Biochemist: The target is a lipocalin family protein from Flavobacterium sp.: MKKKIFYLLSFTFLLLQACSNSGSSDGSSSSSTSGSLVGKWESYQVGTFAPGTIITDSTPLMNQQFDCPTLKDYCQFGSQGSIKVVTYNTSCAEGGGIGTYTKIDNFINIYQNNVFQVTWEIISLTSTTLKIKYPSPATGTPDVIVVASLKKIQ

The starting minibinder is: MSAEEYIRRIREAVERGDVERALEYVREMKREHGTLRVYRRAIRMLERMFRELRERGEGSEEQDRIISTILGALSMLHADMFFSIFDSAADDQ

Co-folded model of the target and the binder:
Amino acid sequence: MKKKIFYLLSFTFLLLQACSNSGSSDGSSSSSTSGSLVGKWESYQVGTFAPGTIITDSTPLMNQQFDCPTLKDYCQFGSQGSIKVVTYNTSCAEGGGIGTYTKIDNFINIYQNNVFQVTWEIISLTSTTLKIKYPSPATGTPDVIVVASLKKIQ
Amino acid sequence: MSAEEYIRRIREAVERGDVERALEYVREMKREHGTLRVYRRAIRMLERMFRELRERGEGSEEQDRIISTILGALSMLHADMFFSIFDSAADDQ
Repeated sequence: MKKKIFYLLSFTFLLLQACSNSGSSDGSSSSSTSGSLVGKWESYQVGTFAPGTIITDSTPLMNQQFDCPTLKDYCQFGSQGSIKVVTYNTSCAEGGGIGTYTKIDNFINIYQNNVFQVTWEIISLTSTTLKIKYPSPATGTPDVIVVASLKKIQ
Repeated sequence: MSAEEYIRRIREAVERGDVERALEYVREMKREHGTLRVYRRAIRMLERMFRELRERGEGSEEQDRIISTILGALSMLHADMFFSIFDSAADDQ
């Protein structure tokens, strides 16, 4: 039984390979073409998974808890490539920062002062919902995959 | 209680597969020691445990409970780190 998890990942990888071979990758079968990234987005759910886990809309995620009881953290993508993050601490004091982003296909590359910070991969983007995945920010390694769901609030 | 003591108690709860206790300690640690430095230490410990279990390749109900507990604790910790991508984020004190 010592390779049970690896076998599941292998089967999943093979199925994904076959699906990507169909030519359905023309945006209509990929999940990223129905909405605009520009706007304000509040994170509301987060989950952590083994690499290669297939993430769908029914995949359970954990509800996010915010430090400030009255204000919620958000990010804002501008139409000309700016990104702003606003966080609130336990005293509801504002923090965060400003950077830039590029979007190439389903990948959002985020920079601060022209220094690369992270790539968020879009799993789905609609007019109201954004779901992304990214590697652990604490280690930068692919040991786990983090998934976040955001809802558009403007 | 110190951040190191919370991290030790989280590890012990995870090793028992005690999801409720592990998540309770994570919540308490976040309330009392909610800094990126503390979050990173807890995350590194949990990801190391996860990597070690994967490298052993054993499947059992106990191992599955431990893995599930690790992933639950990581989800709570990563929720606070999601918006900490810039130097001036409030949690990066």

Structural biologist: All structures and outcomes here are computed predictions, untested by experiment.

Biochemist: What do binder edits S75L and H78Q do?

Structural biologist: They rank worse than the start. S75 hydrogen-bonds to target T48, and H78 rests against target S136, P137 and V146. Both replacements make only glancing contacts, and the binder shifts. The start remains the running best.

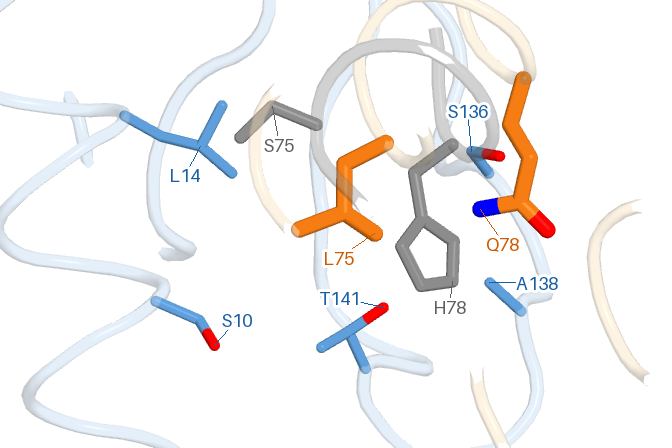
S75L and H78Q near target S136 and A138, with the old binder overlaid on the new pose; old side chains are gray, new ones orange and target residues blue. Only one of the repeated predictions is pictured each time, with dashes for its possible hydrogen bonds; only those that persist from model to model count as bonds in the text.

Biochemist: And E58W with F86Y?

Structural biologist: That is expected to hurt. Neither residue at 58 engages the target steadily. Y86 keeps most of the phenylalanine's neighbors but trades target I98 for Q117. Its hydroxyl may suit this largely nonpolar patch poorly.

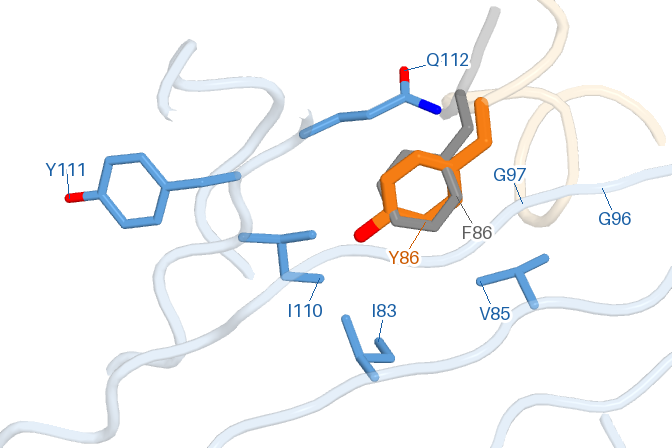
F86Y beside target V85, I110 and Q112.

Biochemist: What about D64I and A79I?

Structural biologist: The variant ranks far worse and cannot be placed reliably. Binder D64 has no stable contact, whereas A79 sits against target V46 and Q64. Isoleucine may be too bulky there.

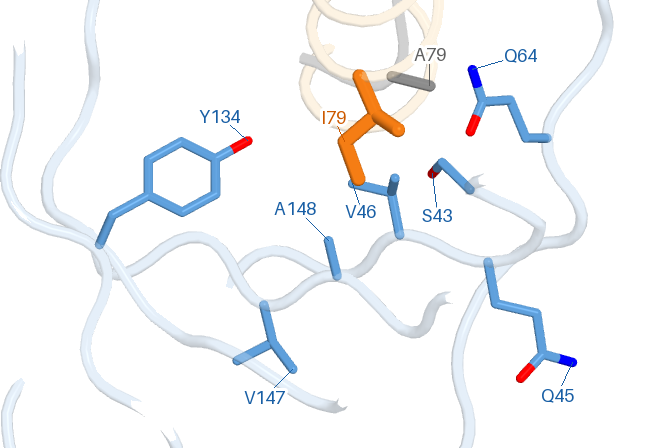
A79I overlaid on the earlier pose, near target V46 and Q64.

Biochemist: How do M76I and S88Q fare?

Structural biologist: They rank about the same, so neither is kept. Isoleucine preserves the nonpolar contact with target M62, and Q88 only brushes target Q112.

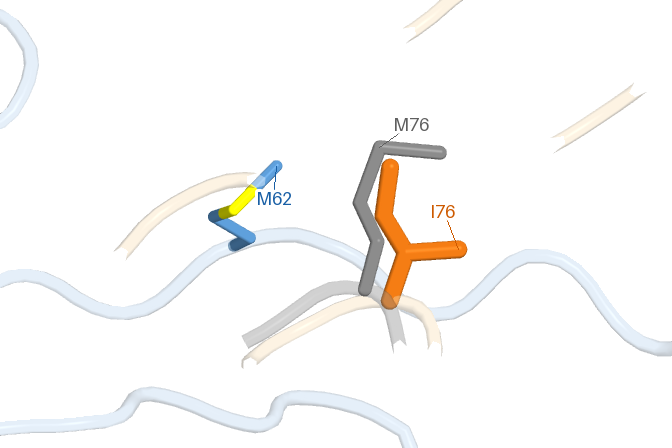
M76I beside target M62.

Biochemist: And L71R with L74I?

Structural biologist: They are expected to hurt greatly. Both leucines lie against target T48, and L71 also meets target F49. The variant has no dependable pose, so a poor fit for charge or altered branching is only an inference.

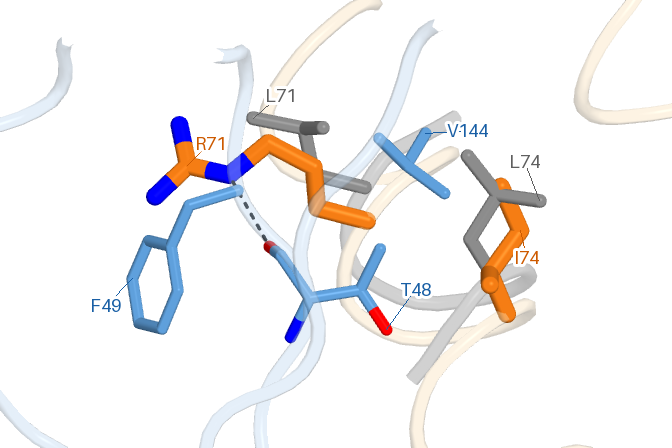
L71R and L74I near target T48, F49 and V144.

Biochemist: What comes of S75F and A89N?

Structural biologist: A far worse ranking, with no trustworthy placement. Binder A89 lacks a steady partner. Phenylalanine at 75 removes the hydroxyl that bonds to target T48 and probably crowds target G47 and M62.

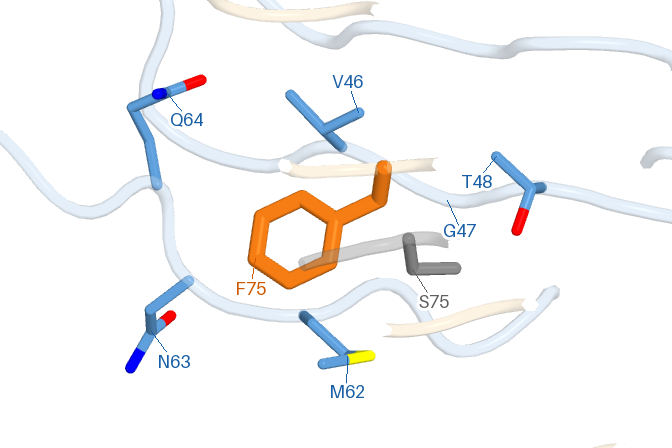
S75F near target G47, T48 and M62.

Biochemist: And R54M with S88L?

Structural biologist: The ranking is essentially unchanged, and the start stays. M54 gives up arginine's contact with target P51, which suggests that contact is dispensable. L88 finds no lasting partner.

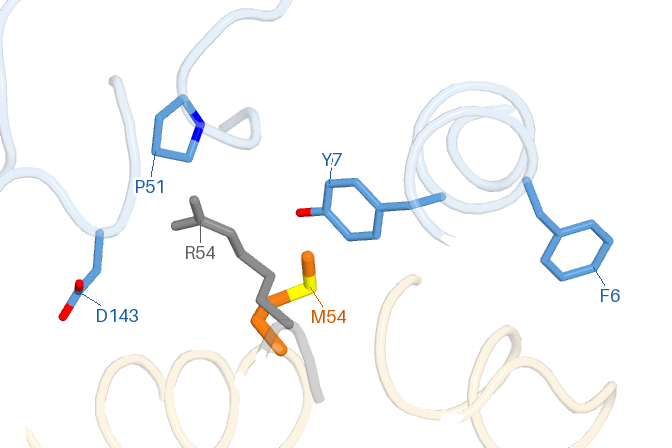
R54M near target Y7 and P51.

Biochemist: What about R54E and F83Y?

Structural biologist: This variant ranks far better and becomes the running best. Y83 keeps a ring against target S43, D73, Y74 and V85, while its hydroxyl adds hydrogen bonds to the backbones of S43 and D73. Position 54 exchanges target P51 for a hydrogen bond to target Y7. Anchoring the ring plausibly helps, but neither edit is tested alone.

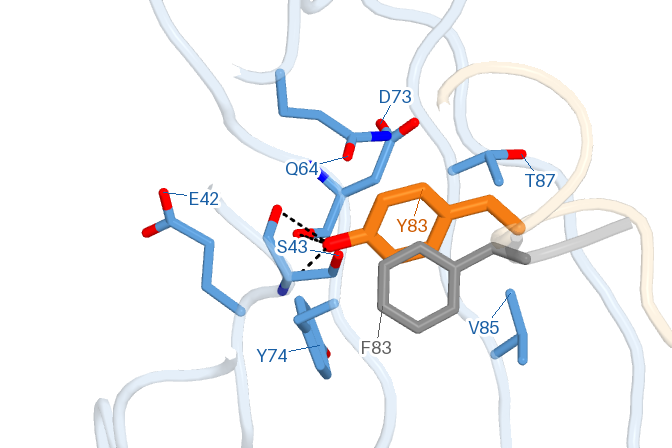
F83Y among target S43, D73, Y74 and V85.

Biochemist: From there, what do F82W and Y83N do?

Structural biologist: They are expected to hurt. W82 still meets target W120 but loses target I132, Y134, A148 and L150, perhaps because it outgrows that hydrophobic pocket. The shorter N83 lacks tyrosine's bonds to the target backbone.

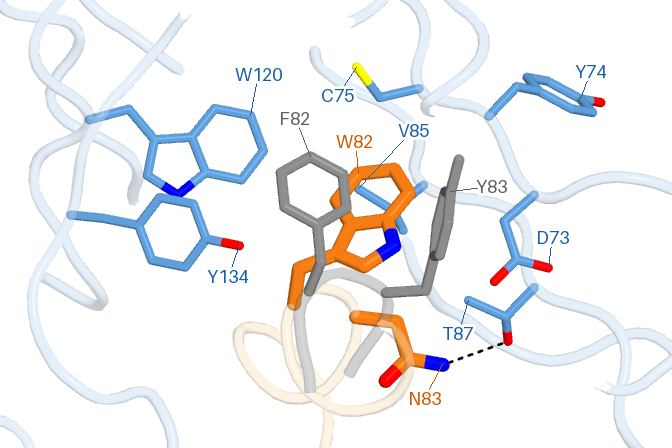
F82W and Y83N near target Y74, V85 and W120.

Biochemist: And F50L with M76N?

Structural biologist: That pair ranks worse. F50 reaches target Y7, A50, P51 and V144, whereas leucine merely grazes V144. Polar N76 nearly loses target M62. Reduced nonpolar contact at either site could be responsible.

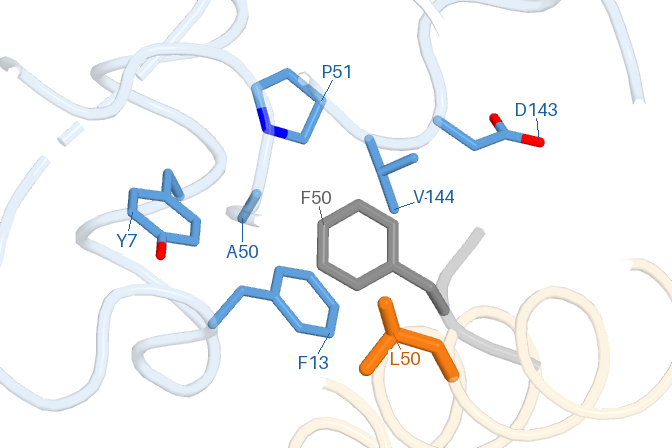
F50L near target A50, P51 and V144.

Biochemist: How about G57S and S75T?

Structural biologist: They rank far worse. T75 keeps the side-chain hydrogen bonds to target T48, but the bond from its own backbone disappears, as does contact with target F11. The extra methyl may prevent a close approach. S57 hardly reaches target K2, though replacing glycine could strain the binder's loop.

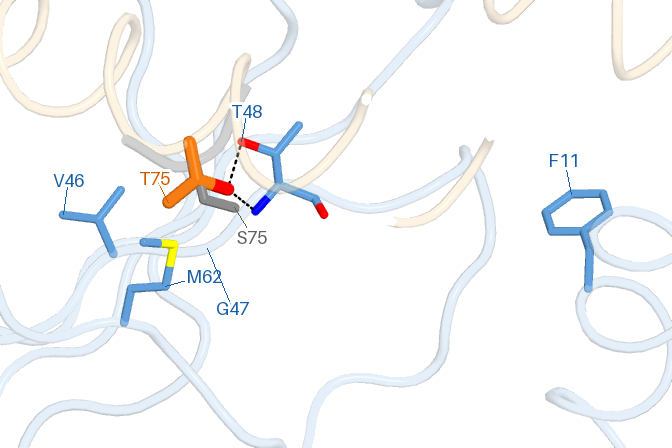
S75T beside target G47, T48 and M62.

Biochemist: And R27Q with Y83K?

Structural biologist: These are expected to hurt. K83 forms salt bridges with target D67 and D73, but tyrosine's bonds to the target backbone vanish and the binder shifts, separating its M81 from target P137. Q27 only skims target Q65. Charge pairing seems a poor substitute for the fitted ring.

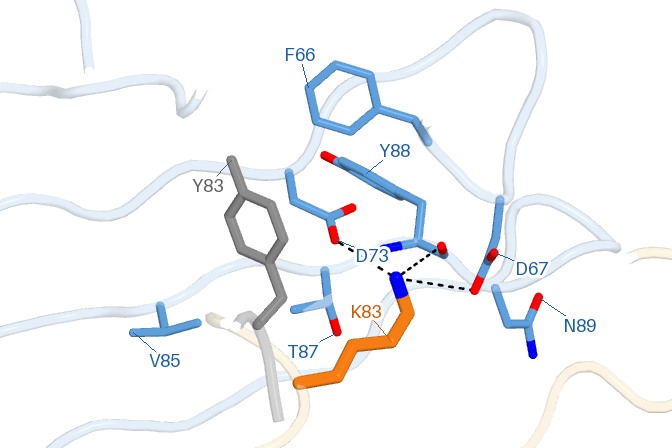
Y83K near target D67, D73 and Y88.

Biochemist: What happens with G72A and F82P?

Structural biologist: The variant ranks far worse. Position 72 stays marginal, while P82 retains only target W120 from its pocket. Binder Y83 also loses its bond to target D73. Proline probably underfills the pocket and may distort the helix.

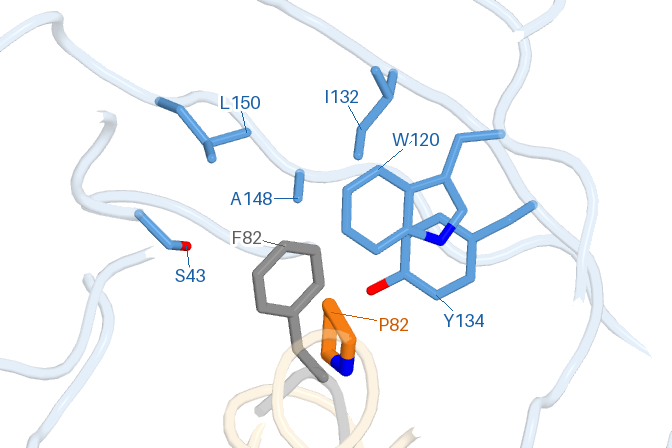
F82P among target W120, I132, Y134 and L150.

Biochemist: And I67V with L71V?

Structural biologist: They are expected to hurt considerably. Position 67 loses target Y7, and 71 leaves target T48 and F49 for L9. The backbone bond from binder S75 to target T48 also goes. Valines may be too short to seat this helix.

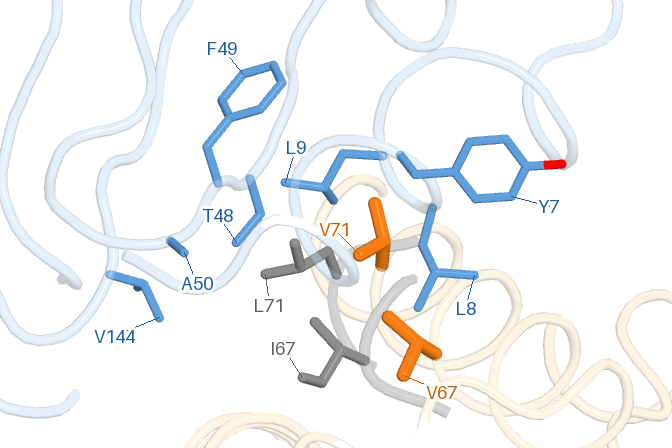
I67V and L71V near target Y7, T48 and F49.

Biochemist: What about G72K and D80Y?

Structural biologist: They are expected to help, and both join the running best. Faint contacts become steady ones, with K72 against target M62 and Y80 against target Q65. The larger side chains may cover more surface, although their contributions cannot be separated.

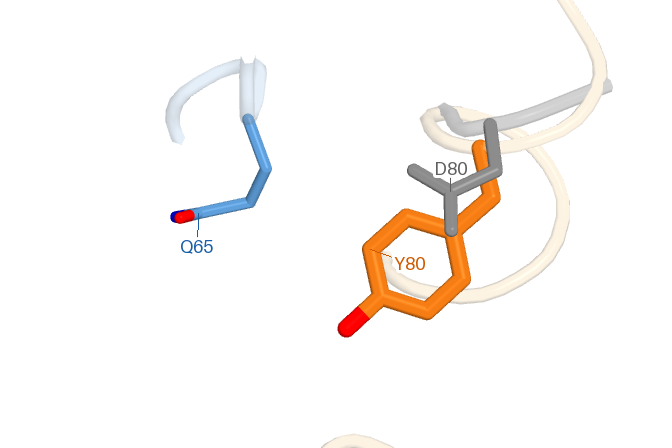
D80Y beside target Q65.

Biochemist: And L71M with S88N?

Structural biologist: They rank about level and are not kept. Flexible, nonpolar M71 preserves contact with target T48 and F49 and adds V144. Either residue at 88 just brushes target Q117.

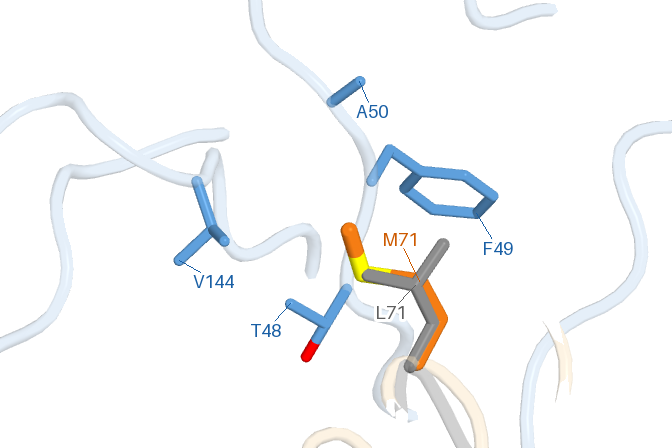
L71M near target T48, F49 and V144.

Biochemist: How do L71R and S88E fare?

Structural biologist: They rank far worse. R71 hydrogen-bonds to the backbone of target T48 but gives up leucine's packing, and binder S75 loses its backbone bond there. E88 has no stable contact. This fits a preference for a long, nonpolar side chain at 71.

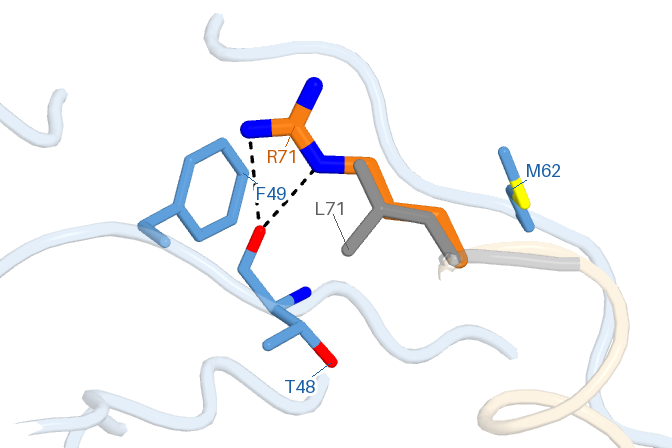
L71R near target T48, F49 and M62, with the old binder overlaid on the new pose.

Biochemist: Which design is best overall?

Structural biologist: The one carrying R54E, G72K, D80Y and F83Y, which ranks far better than the start and has a confidently predicted interface: MSAEEYIRRIREAVERGDVERALEYVREMKREHGTLRVYRRAIRMLERMFRELEERGEGSEEQDRIISTILKALSMLHAYMFYSIFDSAADDQ

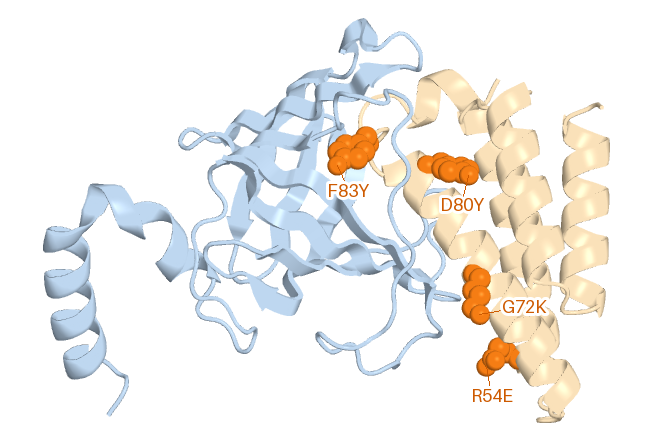
The final complex, with the target pale blue, the binder pale orange and side chains that differ from the start as orange spheres.

Biochemist: So what does this target want from a binder?

Structural biologist: The predictions favor an aromatic cluster on the binder: F82 in the pocket around target W120, Y83 bonding to the backbones of target S43 and D73, and F86 against target V85 and I110. They favor a small serine at 75 beside target T48, leucine or methionine at 71, methionine or isoleucine at 76, and alanine at 79, with K72 and Y80 extending the contact.

On the binder's neighboring helix, F50 covers target A50 and V144, E47 hydrogen-bonds to target S136 and T139, and R51 pairs with target D143, though the latter two positions are never varied. Binder E54 has no steady contact in the final model, so its role is uncertain.

Because the edits come in pairs, each preference is an inference. Still, the predictions argue against extra bulk at 75 or 79, arginine or valine at 71, tryptophan or proline at 82, and removing the ring at 50 or 83.